# Fitting a helical minibinder to an Mrr domain protein

How does a small protein cover a surface that is partly oily and partly charged? Burying nonpolar side chains is generally favorable, but polar groups that lose their water need new partners. That is the problem posed by a mostly helical site on our target, a restriction endonuclease type IV Mrr domain-containing protein from Bacteroidota.

Target sequence: MLNENNIVSLLAEHLKRNGYKINQALLTHQQGIDIIAESTKHMLYIEAKGETSSKEDSDRYGDPFNNSQIISHVSRAILASMKILHDKPAGSKTKAGIALPDTPPHRDLVEKVFNPIKTLGIKVFFVSDKNVVEQ

The binder has 76 residues, with two helices joined by a loop.

Starting design: RRRRSREEREEEEEEEERRFRRQWKKAIKRFERALDRFERRNDDGDDDDDDAELLERALMGMVRALQRPYRLEREQ

In silico complex, binder last:
């Protein structure tokens, strides 16, 4: 099972292999955008969500999130992406994305709303311990 | 009249950009309010298929508002 810190680490490694410089990759307790990466063409801002709690002090540490939590997490990632795209300077080359665990609950939810997500210009990455898939 | 002055084109582009930003801001606020309502109703952790559908509908409504024949078609 992958917590948010795992998702961030795995995606950052993937982006490095694919020609990005990683400007920022945050741990759960840090404030800000989880990943900021730079290519020659654009800046990429990513919000990441894990499938288990990353909070070591919580009663739920390591416990998988339920379906309502998954819906909330994915929706908050989409909201953050929209705020990034709204706040970008005019003419800037800014892209936004969300990174989610590559599991059936996350894939099934994204599939229901993928056309809107794509139309809004929000990238989706599914992350597992084996690979990263961009949708 | 086949063309407009450079100043007229620049003014129209600036107005379109302001209009798009206002539409985007409104869409963000509507989605955020829908999400706040969803989270308040589901704070006890119960799963509810109707709540997922409500969020899907809010997201689709937002996309339809932004896809009016305007900015998103141009950027695809």

Every structure here, and every gain, loss or tie, comes from computation rather than measurement. Each mutant is built on the running best and compared with it.

## The second helix

Q: How does predicted affinity change with Gln67Lys/Gln76Tyr?

A: It holds about steady. On the binder's second helix, Gln67 rests against target Thr119, which the lysine only grazes. Position 76, at the binder's tail, makes no lasting contact as either residue. The starting design remains the running best.

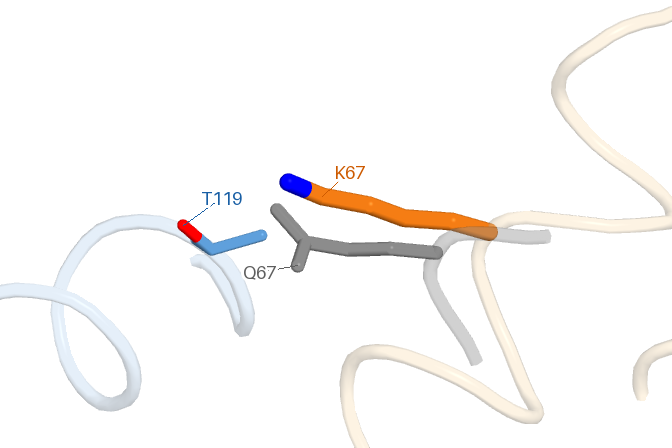
Gln67Lys beside target Thr119, with the old side chain in gray, the new in orange and the target in blue. Throughout, dashed lines are the polar contacts of just the one model drawn; the description keeps to bonds found in a majority of the models.

Q: What does Met62Phe do to affinity for the target?

A: Raises it greatly, by prediction. Met62 lies against target Met82, whereas phenylalanine reaches both Met82 and Leu79. A broad, rigid ring plausibly covers this nonpolar patch better than a flexible chain. Other contacts rearrange: binder Glu56 gains a salt bridge to target Lys112, while binder Phe31 leaves target Leu79. This mutant becomes the running best.

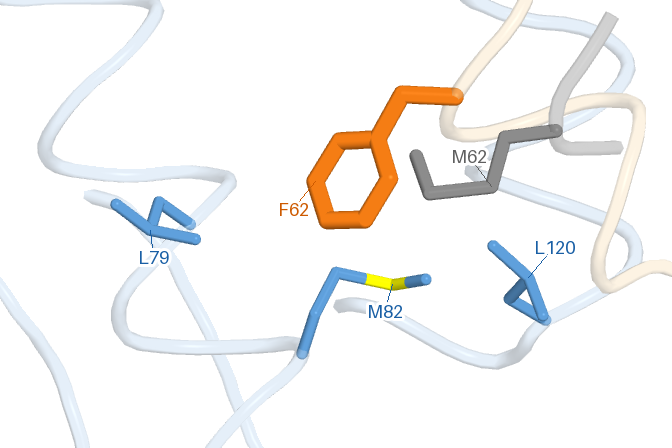
Met62Phe with target Leu79, Met82 and Leu120.

## The first helix and the loop

Q: Does Arg21Asn/Glu32Met improve predicted binding?

A: No, it is a large regression. On the binder's first helix, Arg21 hydrogen-bonds to the backbone of target His86, and Glu32 forms salt bridges with target Arg76 and Lys83. Asparagine is shorter than arginine and methionine is uncharged, so either could matter. The mutant cannot be placed reliably on the target, leaving its contacts unknown.

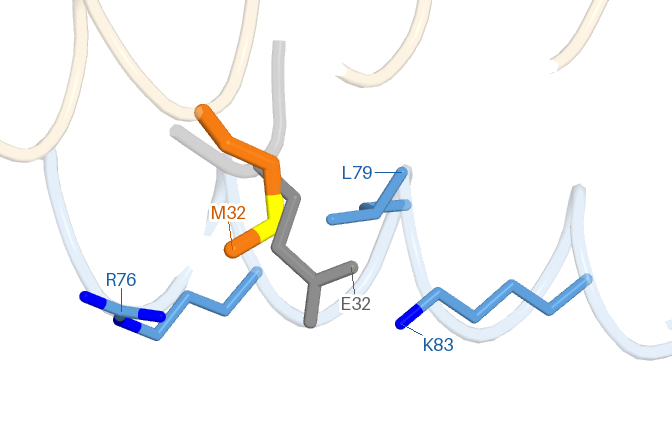
Glu32Met with target Arg76, Leu79 and Lys83.

Q: Is Asp47Pro/Arg64Val enhancing, neutral or detrimental for modelled affinity?

A: Detrimental. In the binder's loop, Asp47 hydrogen-bonds to the backbone of target Asn67 and Ser68, and to the Ser68 side chain. Proline touches these residues and target Ile71, but its ring cannot make such bonds. Meanwhile, Val64 loses the contact Arg64 has with target Pro116. The missing hydrogen bonds are a likely cause, though neither substitution is isolated.

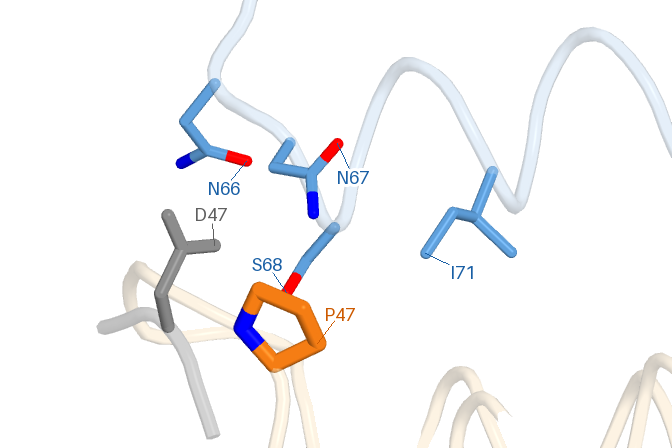
Asp47Pro with target Asn66, Asn67, Ser68 and Ile71.

Q: What change in predicted affinity results from Trp24Ala?

A: Essentially none. Binder Trp24 covers target Met82, Leu85 and His86, while alanine scarcely reaches His86. New contacts may compensate, including binder Val63 with target Leu120 and binder Tyr70 with target Met82. The running best keeps its tryptophan, but a large side chain in the interface need not be indispensable.

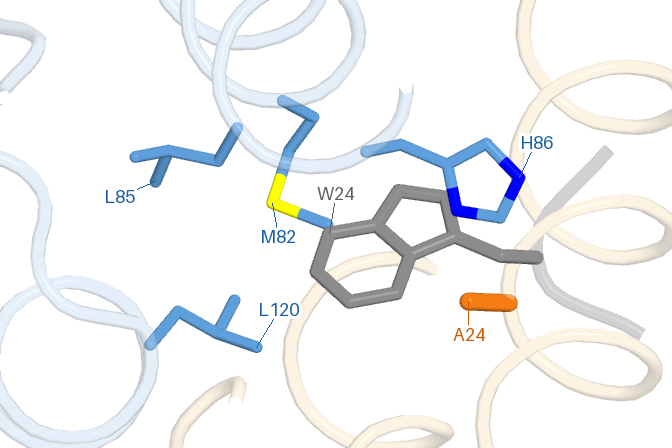
Trp24Ala with target Met82, Leu85, His86 and Leu120.

## The nonpolar center and its polar border

Q: What does Leu55Ala/Phe62Met do to computed affinity?

A: Lowers it sharply. Binder Leu55 sits against target Ile71, which alanine hardly reaches. Phe62 covers target Leu79 and Met82, while the restored methionine finds no steady contact here. Since Met62Phe alone brings a large predicted gain, reversing it probably explains much of the loss. The share due to Leu55Ala is unknown.

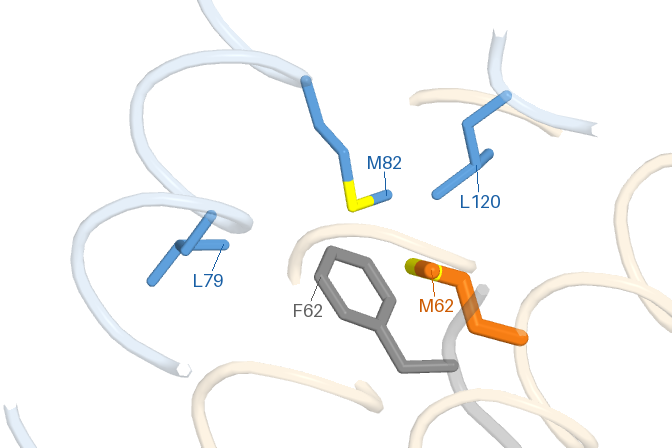
Phe62Met with target Leu79, Met82 and Leu120.

Q: Is Asp47Lys/Glu56Asp an improvement in predicted binding?

A: No, a severe regression. Lys47 touches target Ser68 but makes none of the aspartate's hydrogen bonds. Asp56 keeps the charge of Glu56 but is one carbon shorter, and loses both the salt bridge to target Lys112 and the contact with target Leu109. Charge needs reach to find its partner, although we cannot divide the loss between these substitutions.

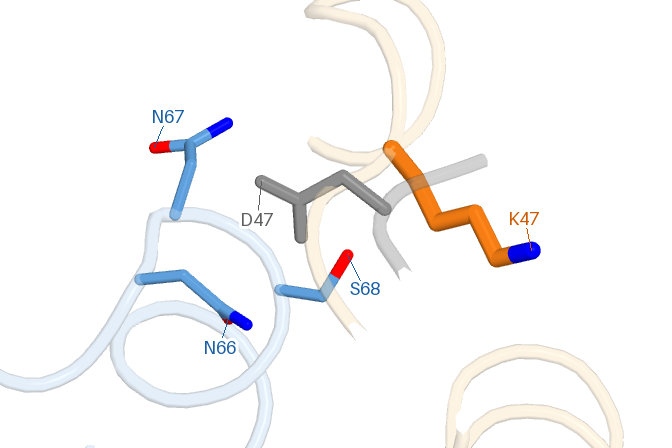
Asp47Lys with target Asn66, Asn67 and Ser68.

Q: How would you classify Glu39Lys: enhancing, neutral or detrimental?

A: Strongly detrimental to predicted affinity. On the binder's first helix, Glu39 lies against target Ser72 and forms a salt bridge with target Arg76. With lysine, no trustworthy arrangement of the complex emerges. The natural inference is that reversing the charge turns attraction to that arginine into repulsion.

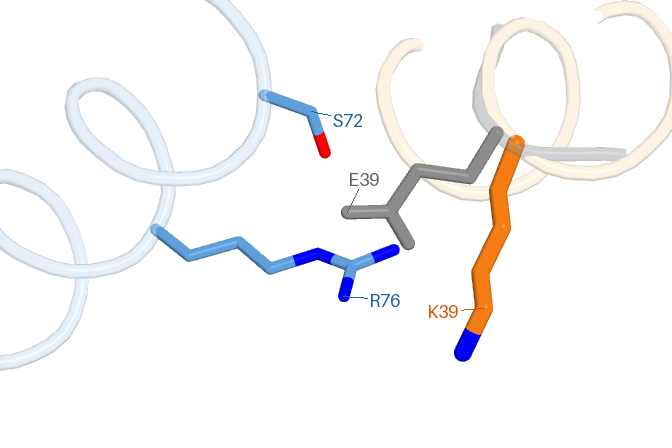
Glu39Lys with target Ser72 and Arg76.

Q: How does predicted affinity respond to Glu56Thr/Leu59Glu?

A: It falls steeply. Thr56 touches target Val113 but gives up the salt bridge to target Lys112. Binder Leu59 nestles against target Ile78 and Val113, whereas glutamate hydrogen-bonds to target Ser75, and the binder shifts. A new hydrogen bond may be poor payment for putting charge among nonpolar residues, though both substitutions could contribute.

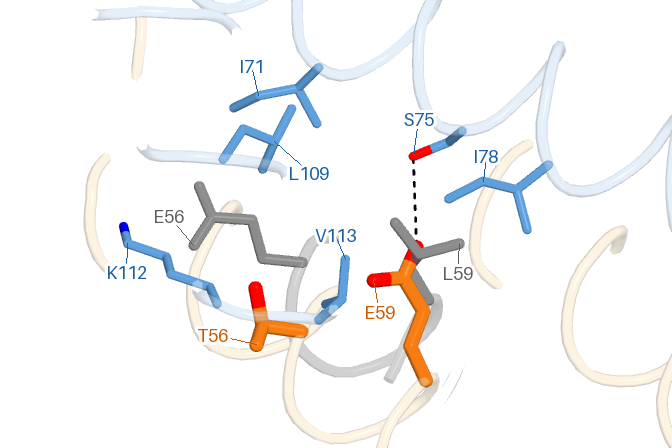
Glu56Thr/Leu59Glu with target Ile71, Ser75, Ile78, Leu109, Lys112 and Val113.

Q: What does Phe31Met do to expected affinity?

A: Lowers it. On the binder's first helix, Phe31 leans on target Ser75, while methionine meets target Leu79 instead. Binder Glu39 also stops resting against target Ser72. Pairing methionine with leucine sounds sensible, but the ring's shape may seat this helix better.

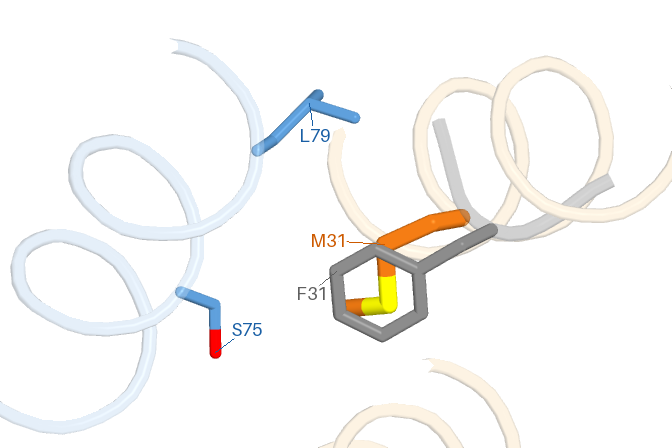
Phe31Met with target Ser75 and Leu79.

Q: Does Asp47Pro/Leu59Met improve modelled binding?

A: No, it is a regression. Proline again forfeits the hydrogen bonds of Asp47, now touching only target Ile71. Met59 keeps the leucine's contact with target Val113 but loses target Ile78. The binder shifts, and its Glu56 parts from target Lys112. This fits a preference for aspartate in the loop, although a second substitution again clouds the comparison.

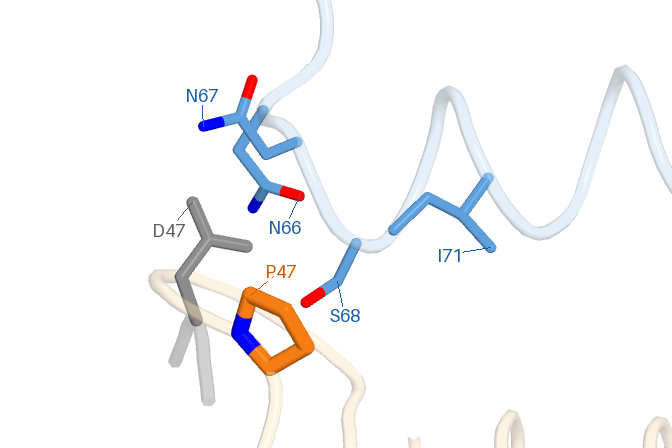
Asp47Pro with target Asn66, Asn67, Ser68 and Ile71.

## Toward the outer ends of the helices

Q: Is Glu73Gln enhancing, neutral or detrimental for predicted affinity?

A: Neutral. Position 73 lies near the end of the binder's second helix, where neither the acid nor the amide has a lasting target contact. The running best still carries only Met62Phe.

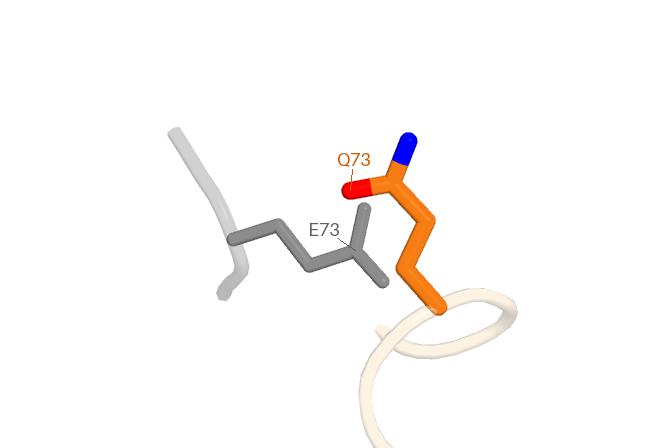
Glu73Gln, with the old binder overlaid on the new pose and no target residue near enough to draw.

Q: What happens to predicted affinity with Trp24Ala/Val63Gly?

A: It falls a long way. Ala24 retains only target His86 among the tryptophan's partners. Binder Val63 presses on target Pro116, whereas glycine merely brushes target Pro116 and Thr119, and the binder shifts. Because Trp24Ala alone is about neutral, suspicion falls on Val63Gly or the combination. Glycine removes nonpolar bulk and also tends to destabilize helices.

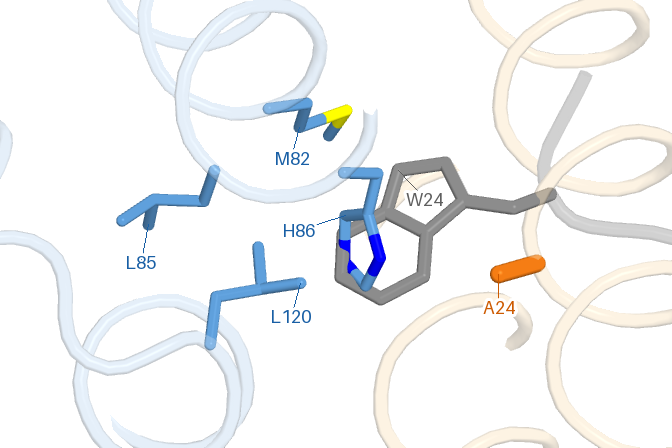
Trp24Ala with target Met82, Leu85, His86 and Leu120.

Q: What does Leu66Lys do to computed affinity?

A: Leaves it about unchanged. Binder Leu66 touches target Met82, while lysine hydrogen-bonds to the backbone of target Thr119. The binder shifts, gaining contact between its Trp24 and target Leu120 but losing the salt bridge from its Glu56 to target Lys112. Such trades may cancel out, which suggests that this bridge is negotiable. The running best keeps leucine.

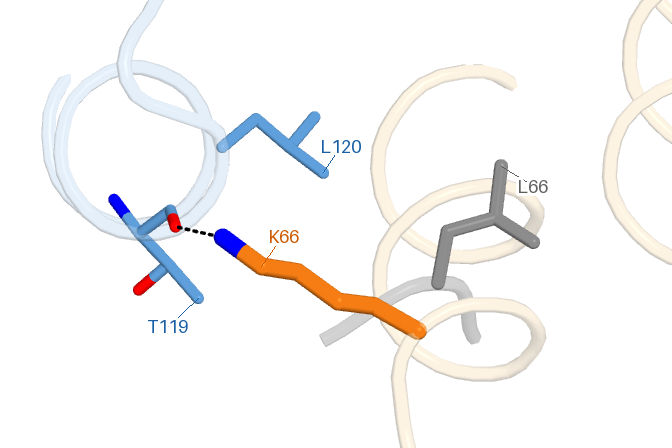
Leu66Lys with target Thr119 and Leu120, the old binder overlaid on the new pose.

Q: Does Glu7Thr/Pro69Leu improve predicted binding?

A: Yes, it is an improvement. Neither binder position holds a steady target contact before or after, so direct contacts do not explain it. Replacing proline may regularize the second helix, but Glu7Thr, early in the first, could also contribute. Elsewhere, binder Trp24 trades packing against target Met82 for Leu120, and binder Val63 gains target Met82. This mutant becomes the running best.

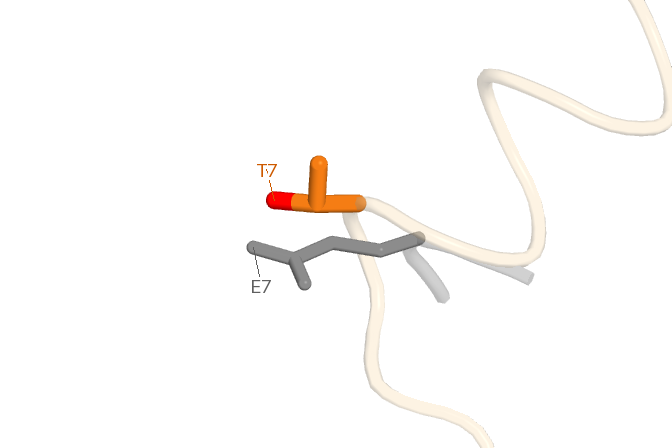
Glu7Thr, with the old binder overlaid on the new pose and no target residue near enough to draw.

Q: On this new background, is Glu73Gln enhancing, neutral or detrimental?

A: Neutral again for predicted affinity. Neither side chain engages the target steadily, and the substitution is not carried forward.

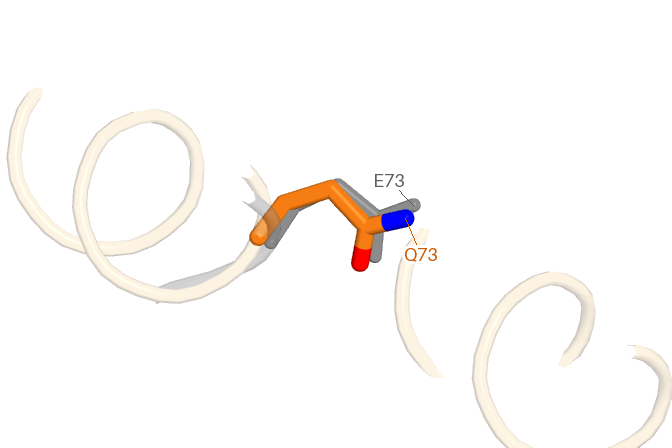
Glu73Gln, with no target residue near enough to draw.

## The whole interface

The overall best design carries Glu7Thr/Met62Phe/Pro69Leu. It is predicted to bind far better than the starting design, and its interface is modelled with confidence.

Final design: RRRRSRTEREEEEEEEERRFRRQWKKAIKRFERALDRFERRNDDGDDDDDDAELLERALMGFVRALQRLYRLEREQ

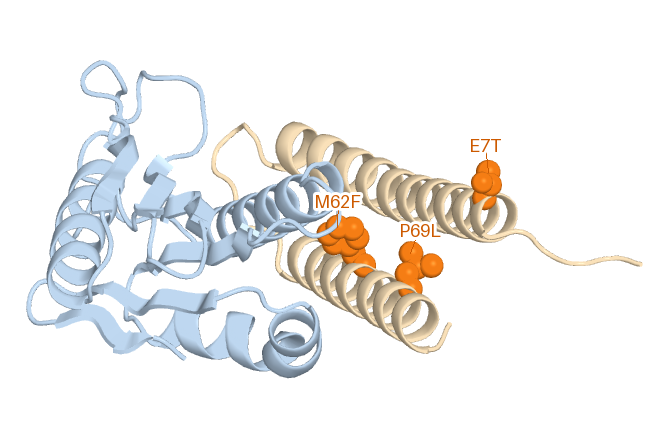
The final complex, with the target in pale blue, the binder in pale orange and the side chains that differ from the start as orange spheres.

So what does this target want? At the center, the predictions favor an aromatic ring at binder position 62, over target Leu79 and Met82. They also prefer phenylalanine to methionine at binder position 31, beside target Ser75. Paired substitutions suggest keeping nonpolar side chains at binder positions 59 and 63, with leucine against target Ile78 and Val113 and valine against target Pro116.

Around that center, the predictions favor well-placed acids. The clearest is binder Glu39, facing target Arg76. Less direct evidence supports binder Glu32 by target Arg76 and Lys83, binder Asp47 by the backbone of target Asn67 and Ser68, and, more weakly, binder Glu56 by target Lys112. Away from the contacts, binder Thr7 and Leu69 are favored as a pair, while binder positions 24, 66, 67, 73 and 76 show some tolerance for change.

The predictions argue against a positive charge at binder position 39 and methionine at 31 or 62. With less certainty about individual blame, they also discourage charge at 59, glycine at 63 and giving up the loop's aspartate hydrogen bonds.